# Reading an Interface: A Minibinder on a PASTA Domain-Containing Protein

The target is a PASTA domain-containing protein from an Actinomycetes bacterium, and the sequence shown may be only one domain of it. PASTA domains are best known from bacterial proteins that sense or build the cell wall.

Target sequence: MASYSKITITATALLLILAPTQSATAATVKAGDTCSPVGATFKQGSTNFKCVKKGTGGVWKAEKKAAVETFVMPKVTGMNLQLAQDLLQSKGSYLMDQEDAKGLSRWQINDSAWKVCSQSPSAGKKVPTSTLVVLKSVKLTESCP

The binder is a minibinder of 86 residues, built from helices.

Starting design: SQEDAIELLKLAPMIQKGNVSYLEVKDEIEELMEELAEDPKVSSSNKAELRRLIKALRSASPSERPEVAKDIEKFAMSLAKSYLKQ

Predicted starting complex, target first:
Amino acid sequence: MASYSKITITATALLLILAPTQSATAATVKAGDTCSPVGATFKQGSTNFKCVKKGTGGVWKAEKKAAVETFVMPKVTGMNLQLAQDLLQSKGSYLMDQEDAKGLSRWQINDSAWKVCSQSPSAGKKVPTSTLVVLKSVKLTESCP
Amino acid sequence: SQEDAIELLKLAPMIQKGNVSYLEVKDEIEELMEELAEDPKVSSSNKAELRRLIKALRSASPSERPEVAKDIEKFAMSLAKSYLKQ
């Protein structure tokens, strides 16, 4: 038995692929409400919900599909590599490649010992948070090529 | 989806931030890994690793959580990048 309340949602066979047949209430599905079956979807206004597994049952999870999260790529060239990473993460950018700007494939064990020589995307570009950021760096005592 | 892998990457460090943070994120992290393990775009070897990590998270004692958190974080980065090669 599902571990949550008996929200009775009348569903047609078509709704096994979609959110349950309309809430009998005024579309008041909220994240965390119980749902069935797992994998069902339900659109409420501009918000998509997906029924995700929790224990033996399901709960609604809001999927923020309508708003692709973006950020403006900051200028990080010349910055300490650790500080550049922290700045990017503060803007929601987590997907990164860290490269040796001299092409020597040295291990960047301590990011605080490196400085950024080049970046992709360029500073000022508005890009999705899913964008791969590439930072090419050298040690603090080295010149950028 | 790649978005789920990126969310996993964001949440994984919280596993080791103390017991309150662990309790806040444990269920969501497991759910994300379970969804990723069912994603047809994820290779079979990556699905096997997801299932291993789910078991490791479920069985982790508080002293094991930092290692599990780092394992999940590193894997989530690799997984998120793998979607770019498809």
């Amino acid at each position: 038995m599902a571990s949550y309340s008996k929200i009775t949602i009348t569903a047609t066979a078509l709704l096994l692929i979609l959110a349950p047949t309309q809430s009998a209430t005024a579309a008041t599905v909220k994240a965390g409400d119980t749902c069935s079956p797992v994998g069902a979807t339900f659109k409420q206004g501009s918000t998509n919900f997906k029924c995700v597994k929790k224990g033996t049952g399901g709960v609604w999870k809001a999927e923020k599909k309508a708003a692709v999260e973006t950020f403006v790529m900051p200028k990080v060239t010349g910055m300490n590599l650790q500080l550049a990473q922290d700045l990017l993460q503060s803007k929601g950018s987590y997907l990164m490649d860290q490269e040796d700007a001299k092409g020597l494939s040295r291990w960047q064990i301590n990011d605080s010992a490196w400085k950024v020589c080049s970046q992709s995307p360029s500073a000022g570009k508005k890009v999705p948070t899913s964008t791969l950021v590439v930072l090419k760096s050298v040690k603090l005592t080295e010149s950028c090529p | 989806s790649q978005e789920d892998a990126i969310e996993l990457l964001k949440l994984a460090p919280m596993i080791q931030k103390g017991n309150v943070s662990y309790l806040e994120v444990k269920d969501e992290i497991e759910e994300l890994m379970e969804e990723l393990a069912e994603d047809p775009k994820v290779s079979s070897s990556n699905k096997a690793e997801l299932r291993r990590l789910i078991k490791a998270l479920r069985s982790a004692s508080p002293s094991e959580r930092p290692e599990v958190a780092k394992d999940i974080e590193k894997f989530a980065m690799s997984l998120a990048k793998s979607y770019l090669k498809q």

Three of its helices meet the target. On helix 1, the binder's I6 rests against the target's S130, while L9 and K10 both lie against the target's Y94. On helix 2, D27 forms a salt bridge with the target's K54, in a strand region rich in lysine. On helix 4, M77 contacts L95, K81 hydrogen-bonds to the backbone of M96 and pairs with D97, and L84 covers L132.

Every structure and every outcome here is computed from a modelled interface, not measured at the bench. Whether any of these proteins really binds is unknown.

Each mutant below is compared with the current lead, the best design so far. Before reading on from each substitution, try to guess its effect.

## K85S

This substitution sits near the end of helix 4, where the binder's K85 has no lasting contact with the target. A charged side chain gives way to a small polar one.

Predicted affinity holds about level, and the current lead stays as it is. S85 makes no lasting contact either, so the likely reason is simply that the position lies outside the interface.

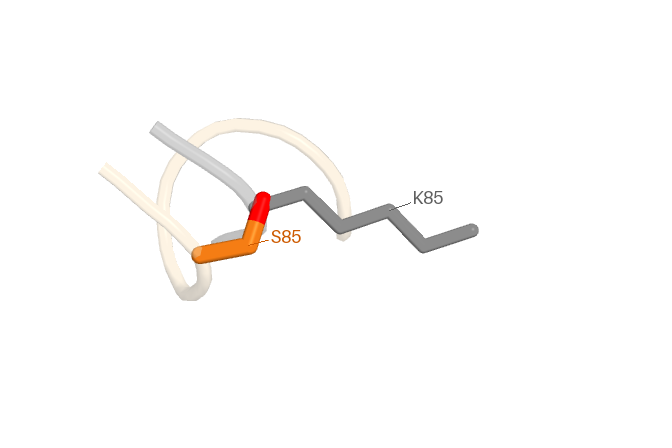
K85S in close-up, with the old side chain gray and the new one orange; no target residue is close enough to be drawn. In every panel, a dashed line is a polar contact in that particular model; only those that persist from model to model count as bonds in the text.

## K10Y/L84N

Two contact residues change together. On helix 1, K10 lies against the target's Y94; on helix 4, L84 covers the target's L132. The first becomes aromatic, the second polar.

Predicted affinity falls, and the lead is kept. The model places neither new side chain reliably. N84 probably suits apolar L132 less well than leucine does, but the pair can't tell us how much each substitution costs.

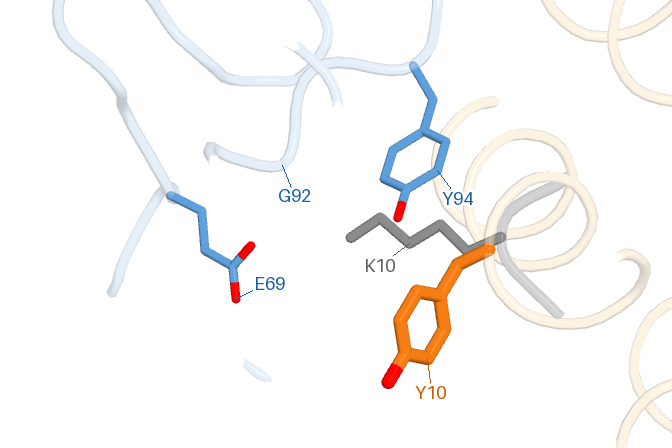
K10Y laid onto the earlier design's pose, with target residues E69, G92 and Y94.

## E31K/E35K

Both positions are on helix 2, where E31 and E35 each make only light contact with the target's V52. Both substitutions swap a negative charge for a positive one.

This mutant loses predicted affinity, so neither substitution is carried forward. No dependable position emerges for K31 or K35. The target's K53 and K54 are close by, and like charges repel, which is a plausible cause for the pair's joint result.

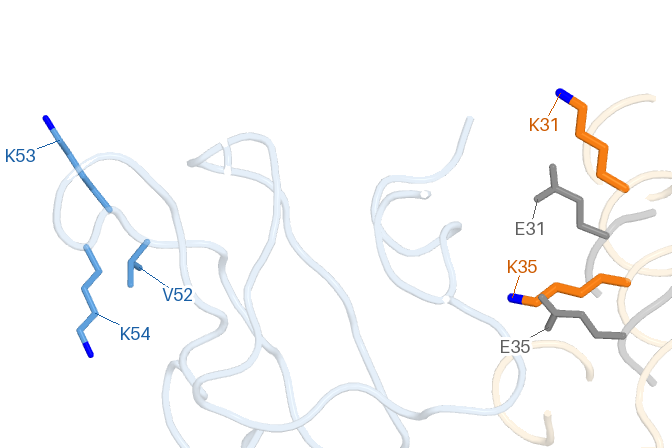
E31K and E35K in close-up, with target residues V52, K53 and K54.

## I6K/E31D

On helix 1, I6 sits against the target's S130, and here it becomes a lysine. On helix 2, E31, lightly touching V52, becomes D, which keeps the charge on a shorter side chain.

Predicted affinity falls sharply, and the lead stands. Neither new residue has a trustworthy placement. Replacing an apolar side chain with a charged one at position 6 is the more drastic change and may matter more, though the two are not separated.

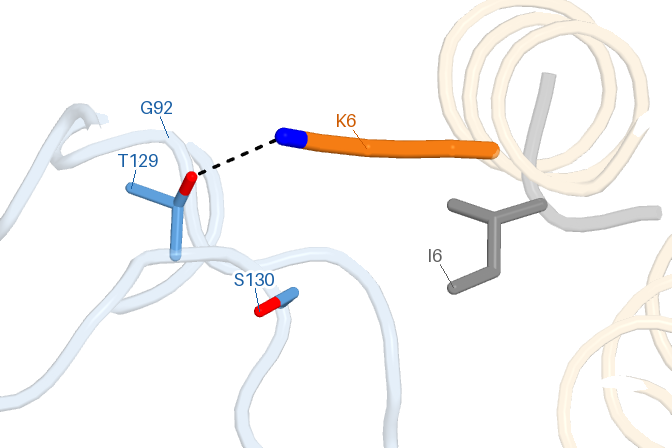
I6K in close-up, with target residues G92, T129 and S130.

## L9N

A single substitution on helix 1: L9, which lies against the target's Y94, becomes a polar asparagine.

The predicted affinity of this mutant falls, and L9 stays. The model finds no settled position for N9. Asparagine probably gives up apolar contact with the tyrosine ring without an evident replacement.

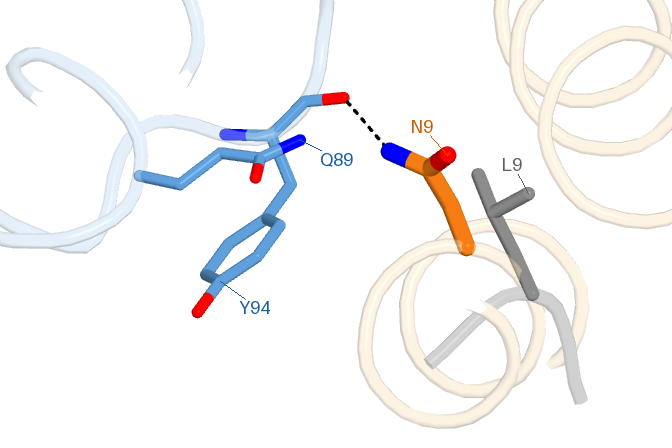
L9N in close-up, with target residues Q89 and Y94.

## Q2E

Near the start of helix 1, Q2 brushes the target's L95 and S130. The substitution keeps nearly the same size but adds a negative charge.

Once more predicted affinity falls, and the lead is unchanged. E2 has no well-defined pose. A charge beside apolar L95 may be unwelcome, but contacts this slight don't really explain the result.

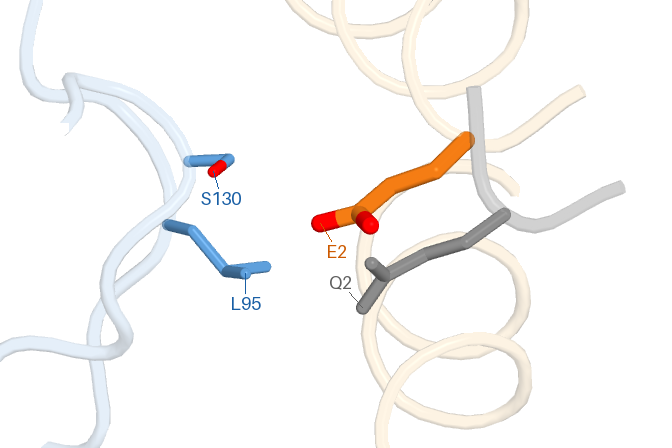
Q2E in close-up, with target residues L95 and S130.

## E28L

E28 is on helix 2 and has no lasting contact in the current lead. Leucine removes its negative charge and offers an apolar side chain instead.

Predicted affinity drops, so E28 remains. L28 can't be placed with confidence. With the target's K61 in the neighbourhood, the lost negative charge may be the cost, even though E28 shows no defined partner.

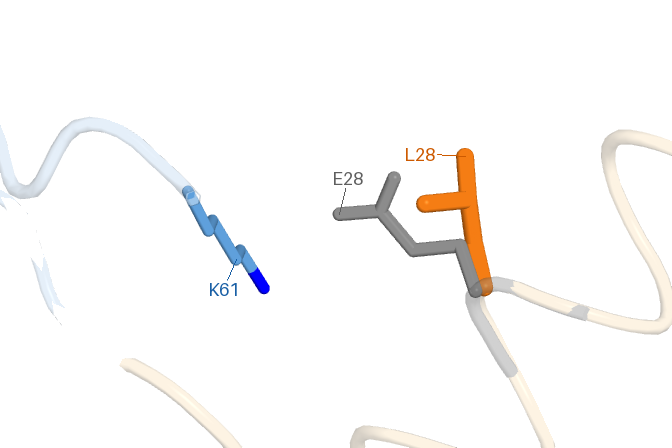
E28L laid onto the earlier design's pose, with target residue K61.

## K10R/E31M

K10, on helix 1 against the target's Y94, becomes another positively charged residue. E31, on helix 2 with its light touch on V52, becomes a long, apolar methionine.

Predicted affinity rises, and both substitutions pass into the new current lead. R10 keeps the contact with Y94, M31 now lies against the target's K61, and the unchanged E28 gains contact with A31. Methionine may pair well with the hydrocarbon part of the lysine side chain, but the credit can't be divided between the two substitutions.

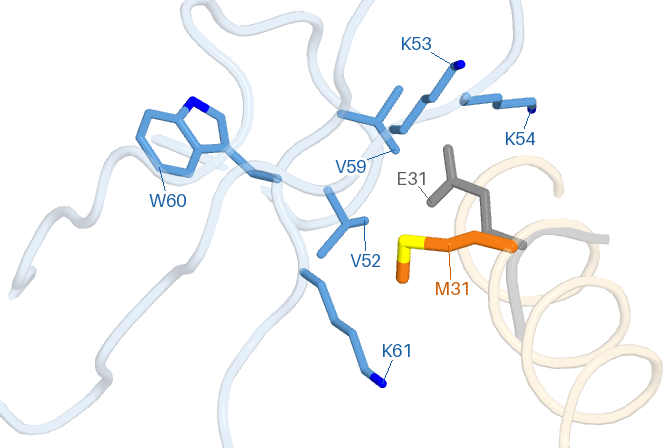
E31M in close-up, with target residues V52, K53, K54, V59, W60 and K61.

## R10K/I54K

The first substitution returns position 10 to lysine; R10 currently touches the target's Y94. The second puts a lysine in place of I54 on helix 3, which has no lasting contact with the target.

Predicted affinity falls, and R10 and I54 stay. K10 still meets Y94 and K54 of the binder still touches nothing, but E3 of the binder loses its contact with the target's K64. The contacts don't show which substitution is responsible.

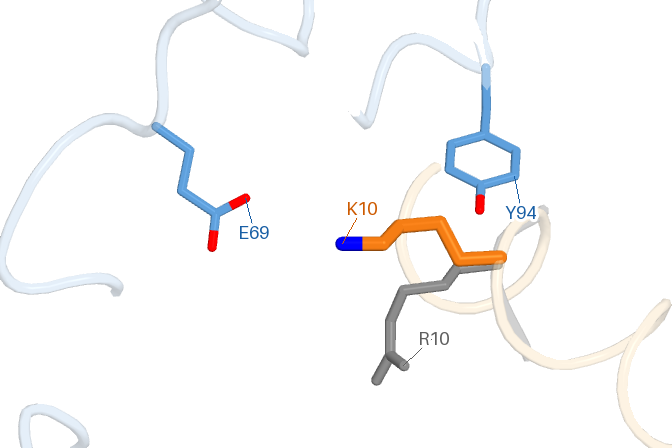
R10K in close-up, with target residues E69 and Y94.

## S78N

S78 is on helix 4, next to M77, yet it has no lasting contact with the target. Asparagine is larger but still polar and uncharged.

There is no real change in predicted affinity, and the lead is kept. N78 also stays clear of the target, which fits a position that contributes little directly.

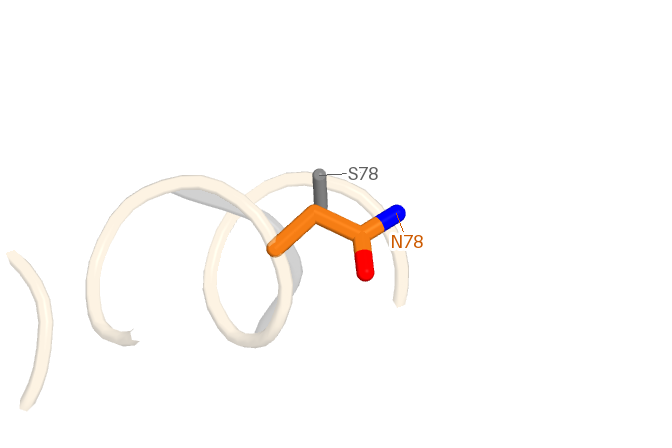
S78N in close-up; no target residue is close enough to be drawn.

## E30F/E34S

Two glutamates on helix 2 are replaced. E30 has no lasting contact, while E34 lightly touches the target's K54. One becomes a large aromatic residue, the other a small polar one.

The drop in predicted affinity is large, and both glutamates stay. Neither F30 nor S34 settles into a reliable pose. Together the substitutions remove two negative charges near a lysine, a likely source of the loss, though their shares are unknown.

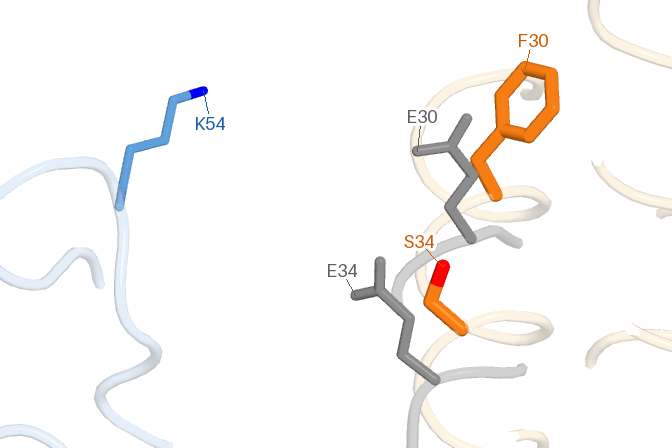
E34S and E30F in close-up, with target residue K54.

## R10I/M77W

R10 on helix 1 contacts the target's Y94, and M77 on helix 4 contacts L95. Isoleucine removes a positive charge; tryptophan replaces a flexible side chain with a bulky aromatic one.

Predicted affinity falls a long way, leaving the lead in place. The model is unsure of both new side chains. Tryptophan may be too large for the space methionine fills, but the loss at position 10 is tangled up with it.

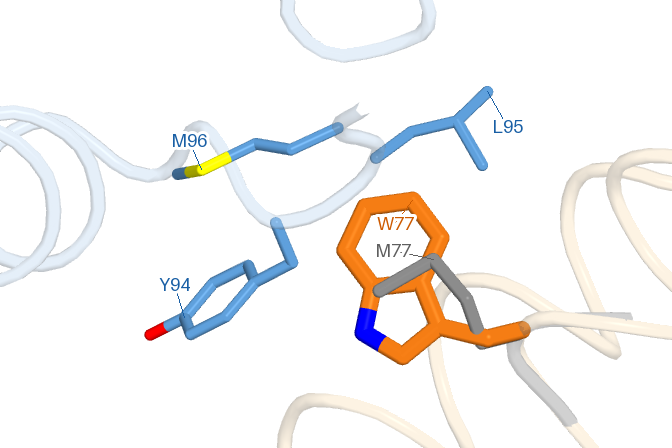
M77W laid onto the earlier design's pose, with target residues Y94, L95 and M96.

## E7K/M77F

E7, on helix 1, forms a salt bridge with the target's K64, and its charge is now reversed. M77, in contact with L95, becomes another aromatic residue, phenylalanine.

Here too predicted affinity falls heavily, and the lead holds. Neither K7 nor F77 has a clear placement. K7 would set a positive charge near K64, so repulsion probably replaces attraction; what F77 adds to the loss stays open.

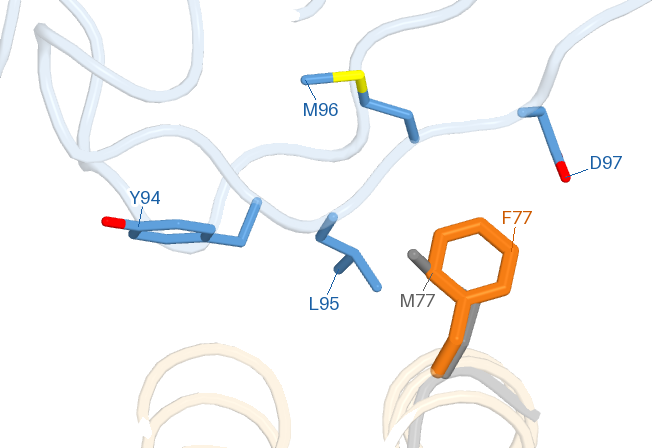
M77F laid onto the earlier design's pose, with target residues Y94, L95, M96 and D97.

## M31V

Position 31 on helix 2 changes again, this time alone. M31 lies against the target's K61, and valine is also apolar but smaller.

Predicted affinity rises, and V31 joins R10 in the new current lead. V31 keeps the contact with K61, and the neighbouring E35 now reaches V52. The smaller side chain may leave E35 more room.

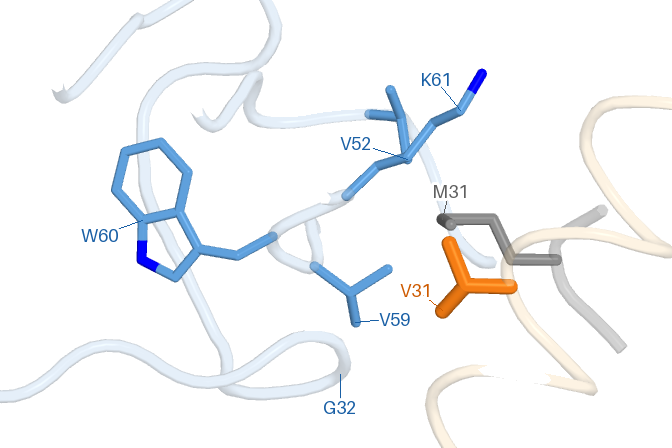
M31V in close-up, with target residues G32, V52, V59, W60 and K61.

## L9E

L9 on helix 1 is tested again. It sits against the target's Y94, and glutamate would put a negative charge there.

Predicted affinity falls far below the lead's, and L9 stays. E9 has no dependable pose. As with asparagine, the apolar contact is probably lost, here to a side chain carrying a full charge.

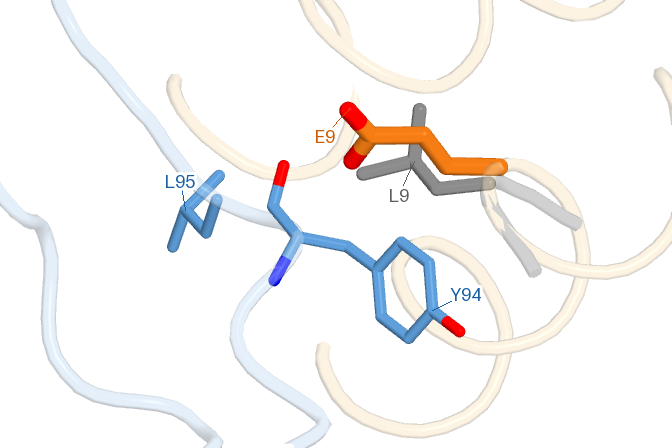
L9E laid onto the earlier design's pose, with target residues Y94 and L95.

## P13V

P13 is further along helix 1 and has no lasting contact with the target. Valine is a similarly modest, apolar residue.

Predicted affinity rises by a large margin, and V13 is carried forward. It now lies against the target's Y94, while the unchanged K17 gains a salt bridge with D86 and a hydrogen bond to Q89. The added apolar contact and the new pairing of opposite charges are the likely reasons.

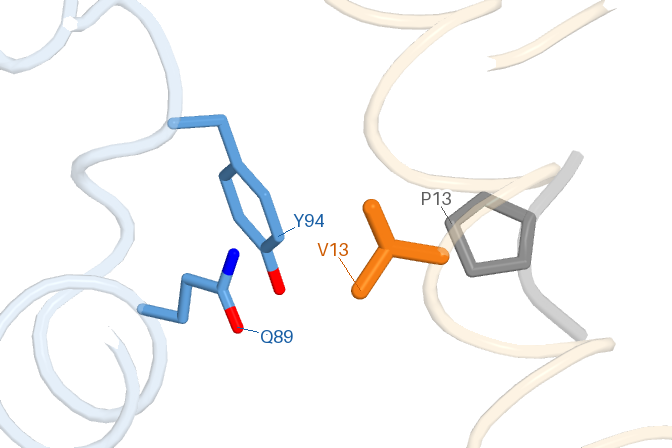
P13V in close-up, with target residues Q89 and Y94.

## The final design

The last lead is the best overall, with a predicted affinity far above the start's. It carries three substitutions: K10R, E31V and P13V.

Final design: SQEDAIELLRLAVMIQKGNVSYLEVKDEIEVLMEELAEDPKVSSSNKAELRRLIKALRSASPSERPEVAKDIEKFAMSLAKSYLKQ

Its modelled interface is confident. Beyond the contacts already met, D4 and E35 pair with the target's K61, and E30 and E34 with K54. Two like-charge approaches remain: R10 near K64, and R58 near K54.

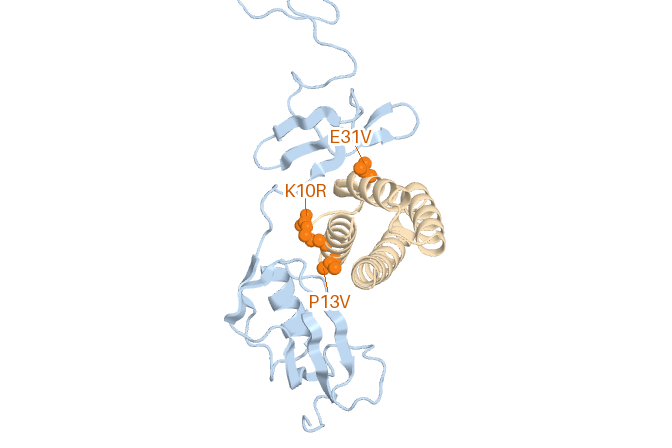
The whole final complex, with the target pale blue, the binder pale orange, and the side chains that differ from the start as orange spheres.

## What this target wants from a binder

The predictions favor an apolar strip on helix 1 facing the target's Y94. Leucine at position 9 is the best supported, since N and E each fail there alone. Valine at 13 does well, also alone. Position 10 seems to prefer a positive charge that still touches Y94, but every substitution there came with another.

Facing the target's lysines K54, K61 and K64, the predictions favor negative charge. E7, E28, E30, E34 and E35 are worth keeping, though only E28 was tested by itself. Position 31 is the instructive exception: apolar M and then V do better than the original glutamate, while lysine, tested beside E35K, does not.

On helix 4, M77 looks best left alone; W and F both accompany large losses, each with a second substitution. L84 and, on helix 1, I6 probably need to stay apolar, on similarly shared evidence. K81 and K17 offer positive charge to D97 and D86, but neither was varied.

Avoid placing lysine opposite the target's lysines, or polar and charged residues against Y94. Positions 78 and 85 tolerate the changes tried, so they are poor places to look for gains.